A nanobody against a lysine-bearing patch of a (2Fe-2S)-binding protein

How does a small binding domain hold a surface that offers positive charge, exposed backbone and greasy side chains side by side? The target is a (2Fe-2S)-binding protein from Chloroflexota, and the chain used may be only one domain of it. The binder is a nanobody. Every structure and every binding outcome here is computed; nothing has been measured.

Target sequence: MDKKLKIKKTETGQCEKDDLSRRKFLQTGLKVLGGLALLELGGASLLYLRARSLEGEFGGIITVGKVDEFSPGSVVEIEDANFYLVRDAEGGFMAIYRRCPHLGCTVNWISKKGKFYCPCHAASFDQHGEFNSQLVSRALDIFPVFFENGMVKVDTVQVQARPHHLSEHIVYKPEL
Starting nanobody: EVQLVESGGGLVQAGGSLRLSCVASGIDLSDDLMAWYRQPPGNERDWVATISDTKPDYADSVKGRFTVSRDNAKNTLYLQMNSLEPEDTATYYCWDFDDEIWGQGTLVTVSS

Numbering runs sequentially along each chain, so nanobody positions may differ from antibody schemes. On the target, K112 and K113 supply the charge, while I110, Y117, P119 and A122 offer mostly nonpolar surface. In the starting model, binder residues D32 and D98 form salt bridges with K113, and D53 forms one with K112. Binder L33 and F97 rest against Y117, W47 covers P119, and Y37 and W95 hydrogen-bond to target backbone around A122. This starting design is the first running best.

The first candidate carries D53L, in CDR2. D53 lies against target K112 and forms a salt bridge with it. In terms of binding, D53L is predicted to be a step backward from the running best. The model gives no reliable placement for L53. Leucine cannot pair with a lysine's charge, which probably accounts for the loss. D53 stays.

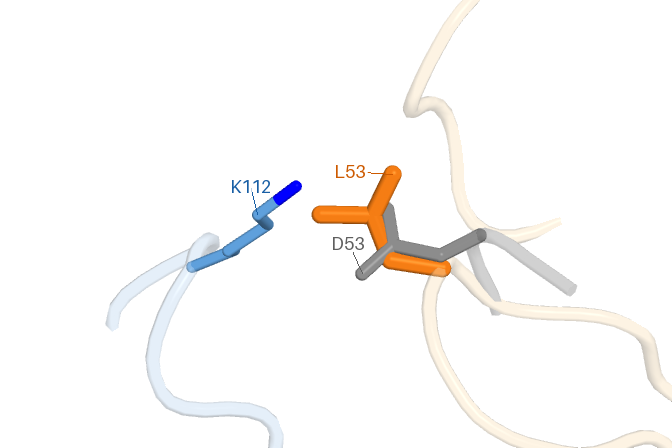
D53L, with the variant laid onto the earlier design's pose: old side chain gray, new one orange, target K112 blue. Only one of the repeated predictions is pictured each time, with dashes for its possible hydrogen bonds; the description keeps to bonds found in a majority of the models.

The next candidate is D31N, in CDR1. The backbone of D31, rather than its side chain, hydrogen-bonds to target K113. The D31N variant is predicted to bind the target about as tightly as the running best. N31 now only grazes K112, its backbone hydrogen bond is gone, and neighbouring D32 loses its salt bridge with K113. These losses do not explain an unchanged prediction. D31 is kept.

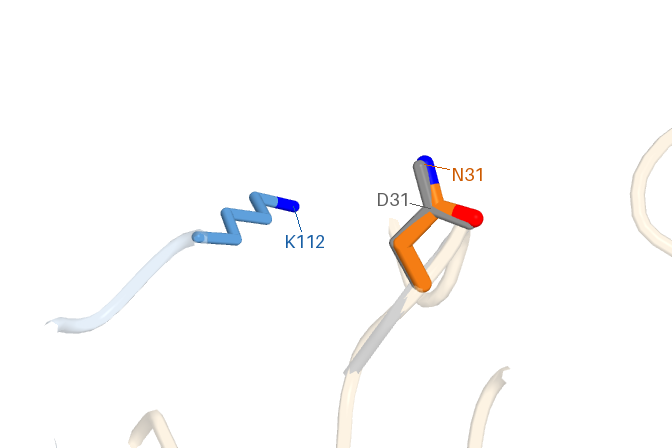
D31N, with the old binder laid onto the new pose, beside target K112.

The D57I substitution sits at the end of CDR2, where D57 makes only slight contact with target N108. Against the running best, D57I is predicted to leave the binder a much better one. I57 touches N108 no more than D57 did. The changes appear elsewhere: Y37 and T50 now hydrogen-bond to Y117, and W95 lies against it, while D32 loses its salt bridge with K113 and F97 its contact with A122. Removing a charge that had no partner may help, but the contacts at position 57 do not themselves explain the size of the gain. D57I is carried forward.

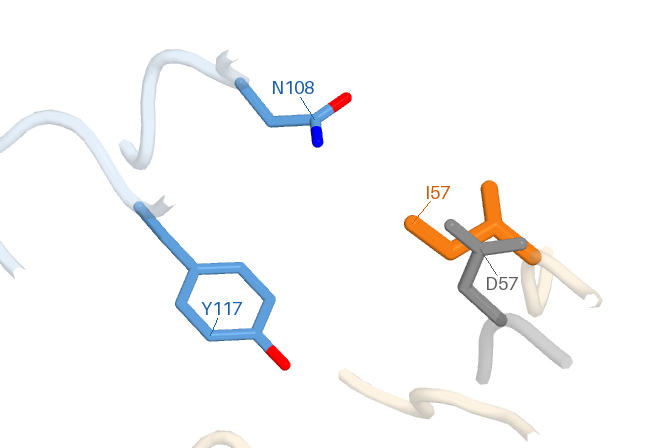
D57I, with target N108 and Y117.

K55I is also a CDR2 substitution. K55 has no steady contact with the target. With K55I in place, the binder is predicted to match the running best. I55 finds no steady partner either, which fits the flat result, although D98 loses some contact with K113. K55 is retained.

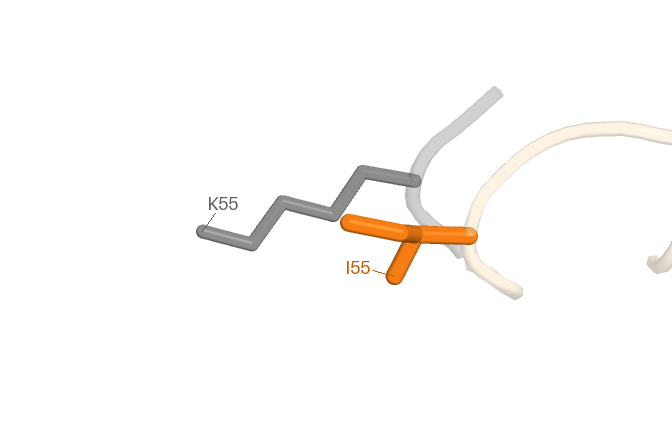
K55I, with no target residue close enough to be drawn.

Position 31 returns with D31E, a longer side chain bearing the same charge. In the running best, D31 again offers a backbone hydrogen bond to K113. It is D31E whose predicted consequences for binding are reported here: binding holds. E31 keeps that backbone hydrogen bond, and since the backbone makes it, a change of side chain plausibly matters little. D31 stays.

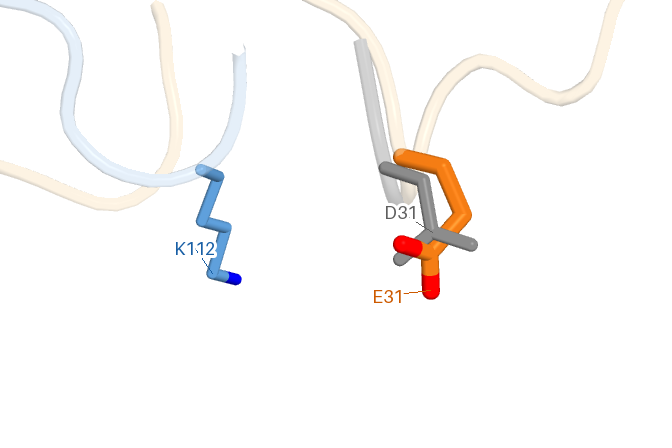
D31E, beside target K112.

The next candidate joins two CDR2 substitutions, K55I/P56L. Neither K55 nor P56 has a steady target contact. In terms of binding, K55I/P56L is predicted to be an improvement over the running best. I55 now rests on target I110, a match of nonpolar surfaces that may contribute, while L56 still touches nothing steadily. K55I alone was neutral, so it cannot simply take the credit, and P56L has not been tried alone. Both substitutions are carried forward together.

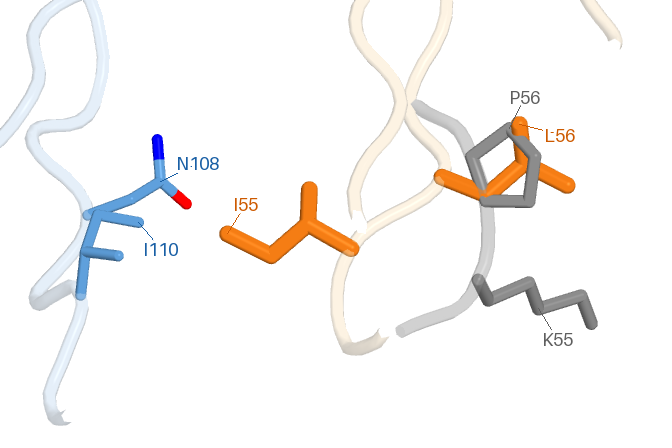
K55I/P56L, with the old binder laid onto the new pose, near target N108 and I110.

T54E changes the CDR2 residue between D53 and I55. T54 has no steady contact with the target. The T54E variant is predicted to bind the target more tightly than the running best. E54 lies along I110, S111 and K112, and its side chain hydrogen-bonds to S111 and to the backbone of S111 and K112. I55 also gains contact with Y117, while E100 gives up a hydrogen bond to S124. The likely reason is that a longer polar side chain reaches hydrogen-bonding partners that threonine does not. T54E is carried forward.

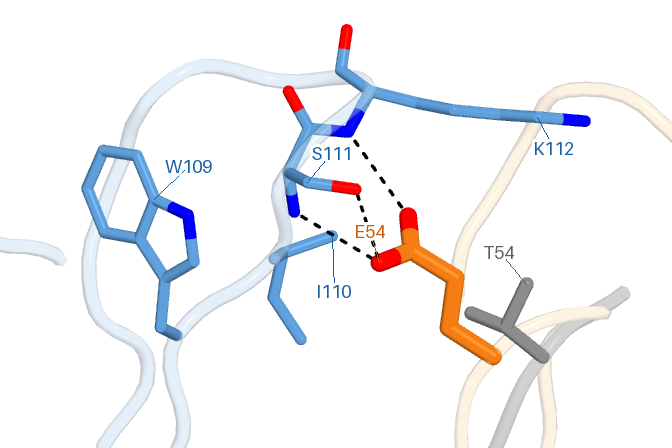
T54E, with target W109, I110, S111 and K112.

A35L/D98K combines a CDR1 change with one in CDR3. A35 only brushes target Y117, whereas D98 holds a salt bridge with K113. Against the running best, A35L/D98K is predicted to leave the binder a far poorer one. Neither new side chain is placed reliably. Lysine at 98 would set positive charge against positive K113, a plausible source of trouble, but the larger L35 may also contribute and the pair does not separate them. A35 and D98 remain.

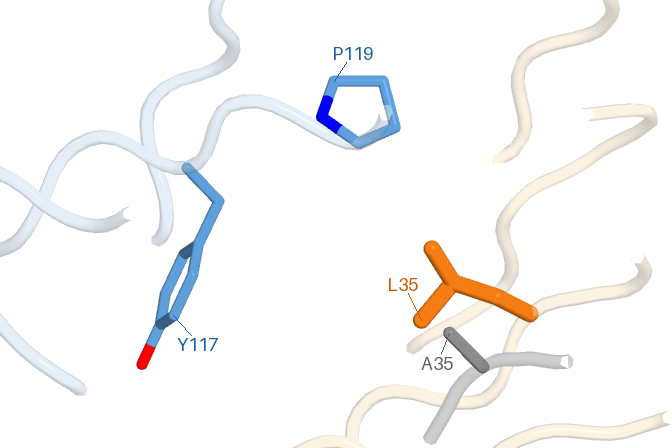
A35L, from the A35L/D98K candidate, near target Y117 and P119.

E54Q keeps the approximate size of the glutamate and removes its charge. E54 touches I110, S111 and K112 and hydrogen-bonds to S111 and to the backbone of S111 and K112. With E54Q in place, the binder is predicted to match the running best. Q54 still hydrogen-bonds to S111, side chain and backbone alike, and adds the backbone of W109, though it loses K112. Hydrogen bonding thus seems to matter more here than negative charge. E54 stays.

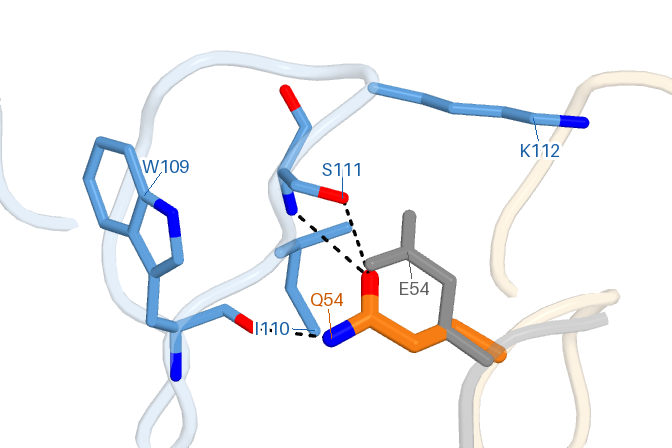
E54Q, with target W109, I110, S111 and K112.

D53E lengthens the acid that forms a salt bridge with K112. It is D53E whose predicted consequences for binding are reported here: binding holds. E53 forms the same salt bridge, so either acid appears able to answer this lysine. D53 is kept.

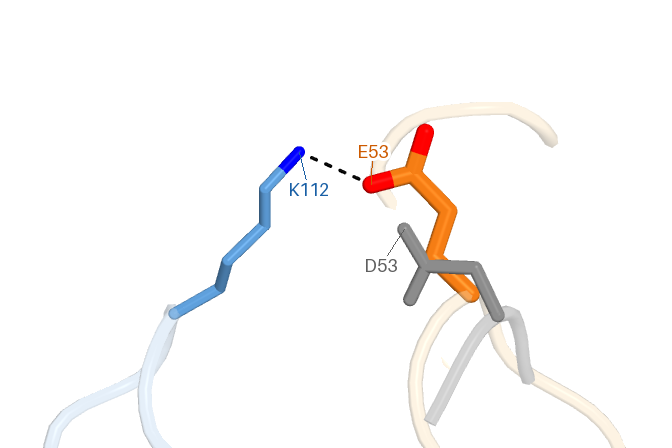
D53E, beside target K112.

D32N removes a charge from CDR1. In the running best, D32 makes only slight contact with K113, its earlier salt bridge being absent. In terms of binding, D32N is predicted to be neither a gain nor a loss relative to the running best. N32 makes the same slight contact, and E100 regains a hydrogen bond to S124. With no salt bridge to lose, the charge at 32 probably counts for little. D32 stays.

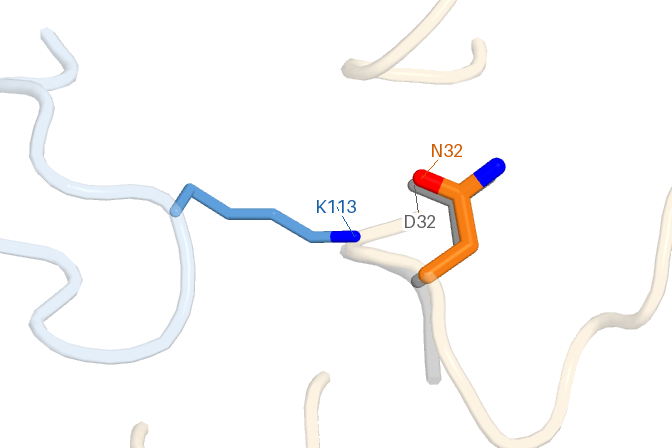
D32N, beside target K113.

T50I/I55M alters two CDR2 residues that both meet Y117. T50 hydrogen-bonds to it and lies against it; I55 touches N108, I110 and Y117. The T50I/I55M variant is predicted to bind the target less tightly than the running best. I50 rests on Y117 and P119 but cannot hydrogen-bond through its side chain, and M55 keeps N108 and I110 but leaves Y117. W47 gains contact with C120. Weaker engagement of Y117 is a reasonable suspect, though the two changes cannot be told apart. T50 and I55 remain.

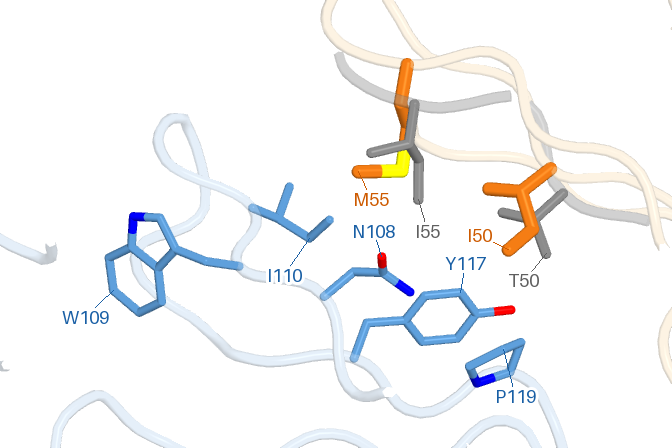
T50I/I55M, with target N108, W109, I110, Y117 and P119.

E54I puts a nonpolar side chain where E54 makes its hydrogen bonds to S111 and K112. Against the running best, E54I is predicted to leave the binder a poorer one. I54 only skims S111, and I55 loses its contact with Y117. Isoleucine has no polar group to replace those hydrogen bonds, the likely cost here. E54 stays.

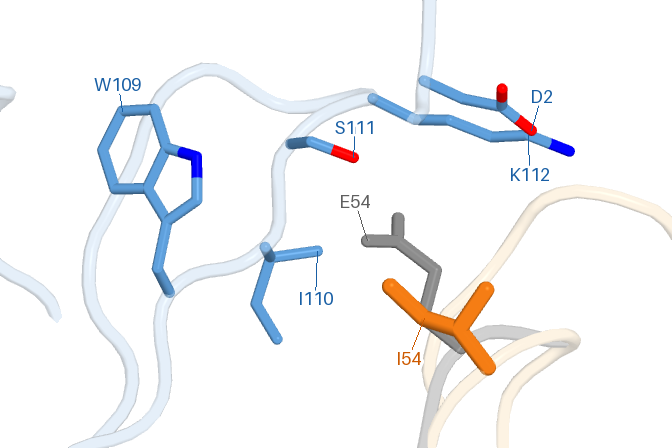
E54I, with target D2, W109, I110, S111 and K112.

L33G strips the side chain from a CDR1 leucine that lies against I110 and Y117. With L33G in place, the binder is predicted to underperform the running best by a wide margin. G33 scarcely meets Y117; Y37 and T50 lose their hydrogen bonds to it, and E54 loses contact with K112. D32 recovers its salt bridge with K113 and F97 touches A122 and A123, apparently without compensating. The lost nonpolar surface is the probable cause. L33 is kept.

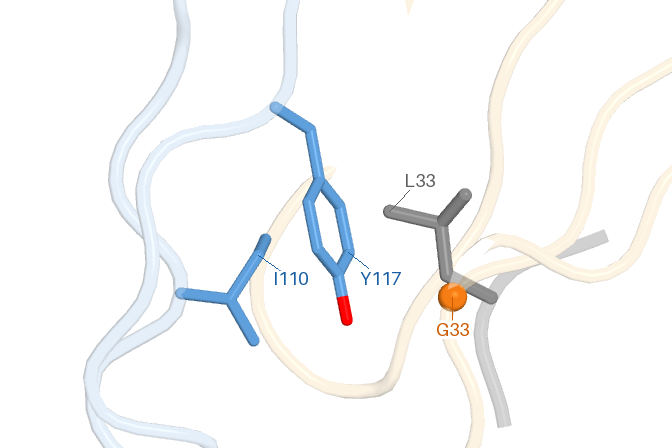
L33G, with target I110 and Y117.

E54W/I57L pairs an aromatic side chain at 54 with a small reshaping at 57. E54 makes the hydrogen bonds already described, while I57 lightly touches N108 and P119. It is E54W/I57L whose predicted consequences for binding are reported here: binding worsens. W54 covers I110, K112 and K113 but makes none of the hydrogen bonds, D53 loses its salt bridge with K112, and I55 leaves I110 and Y117. L57 touches what I57 did. Lost polar contacts may be to blame, though the pair leaves each share unsettled. E54 and I57 remain.

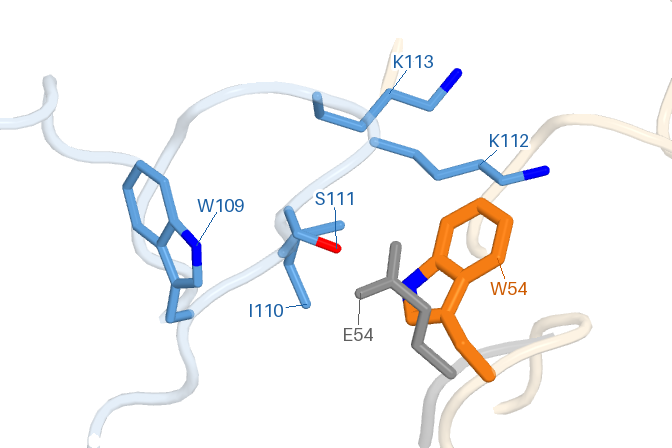
E54W, from the E54W/I57L candidate, with target W109, I110, S111, K112 and K113.

The overall best is therefore the design carrying T54E/K55I/P56L/D57I, predicted to bind far better than the starting nanobody.

Final nanobody: EVQLVESGGGLVQAGGSLRLSCVASGIDLSDDLMAWYRQPPGNERDWVATISDEILIYADSVKGRFTVSRDNAKNTLYLQMNSLEPEDTATYYCWDFDDEIWGQGTLVTVSS

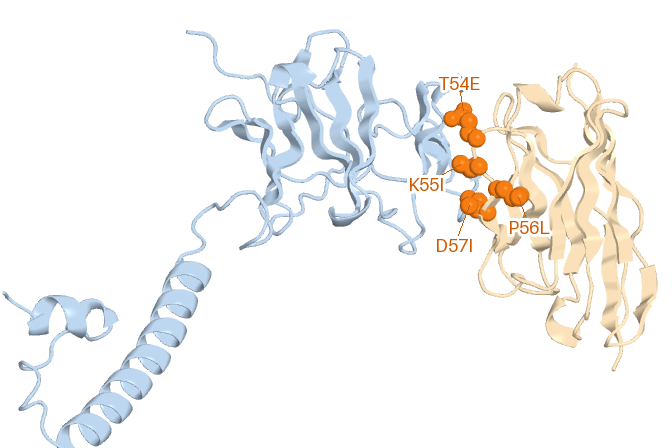
The whole final complex, target pale blue and binder pale orange, with side chains that differ from the start as orange spheres.

What this target wants, as far as the predictions show, is a CDR2 that combines acid, hydrogen bonding and nonpolar surface. They favor an acid at 53, aspartate or glutamate, to pair with K112, and disfavor leucine there. At 54 they favor a long polar side chain, glutamate or glutamine, that hydrogen-bonds around S111; isoleucine fares worse, as does tryptophan, though tryptophan was tried only alongside I57L. Isoleucine at 57 is strongly favored over aspartate, for reasons the contacts leave partly open. Isoleucine at 55 helps in company with L56, but their separate shares are unknown.

Around Y117, the predictions favor keeping a sizeable nonpolar side chain at 33; glycine is very costly. T50 and I55 look worth keeping too, though they were tested only together at this stage. Y37 and W95 also meet Y117 in the final model, but neither was varied. D98 pairs with K113, and reversing its charge is best avoided, with the caution that this change came with A35L. Positions 31 and 32 tolerate the modest substitutions tried, so an acid near a lysine is not automatically essential. The predictions favor keeping charge where it has a partner, and hydrogen-bonding groups where the target's strand and S111 can use them.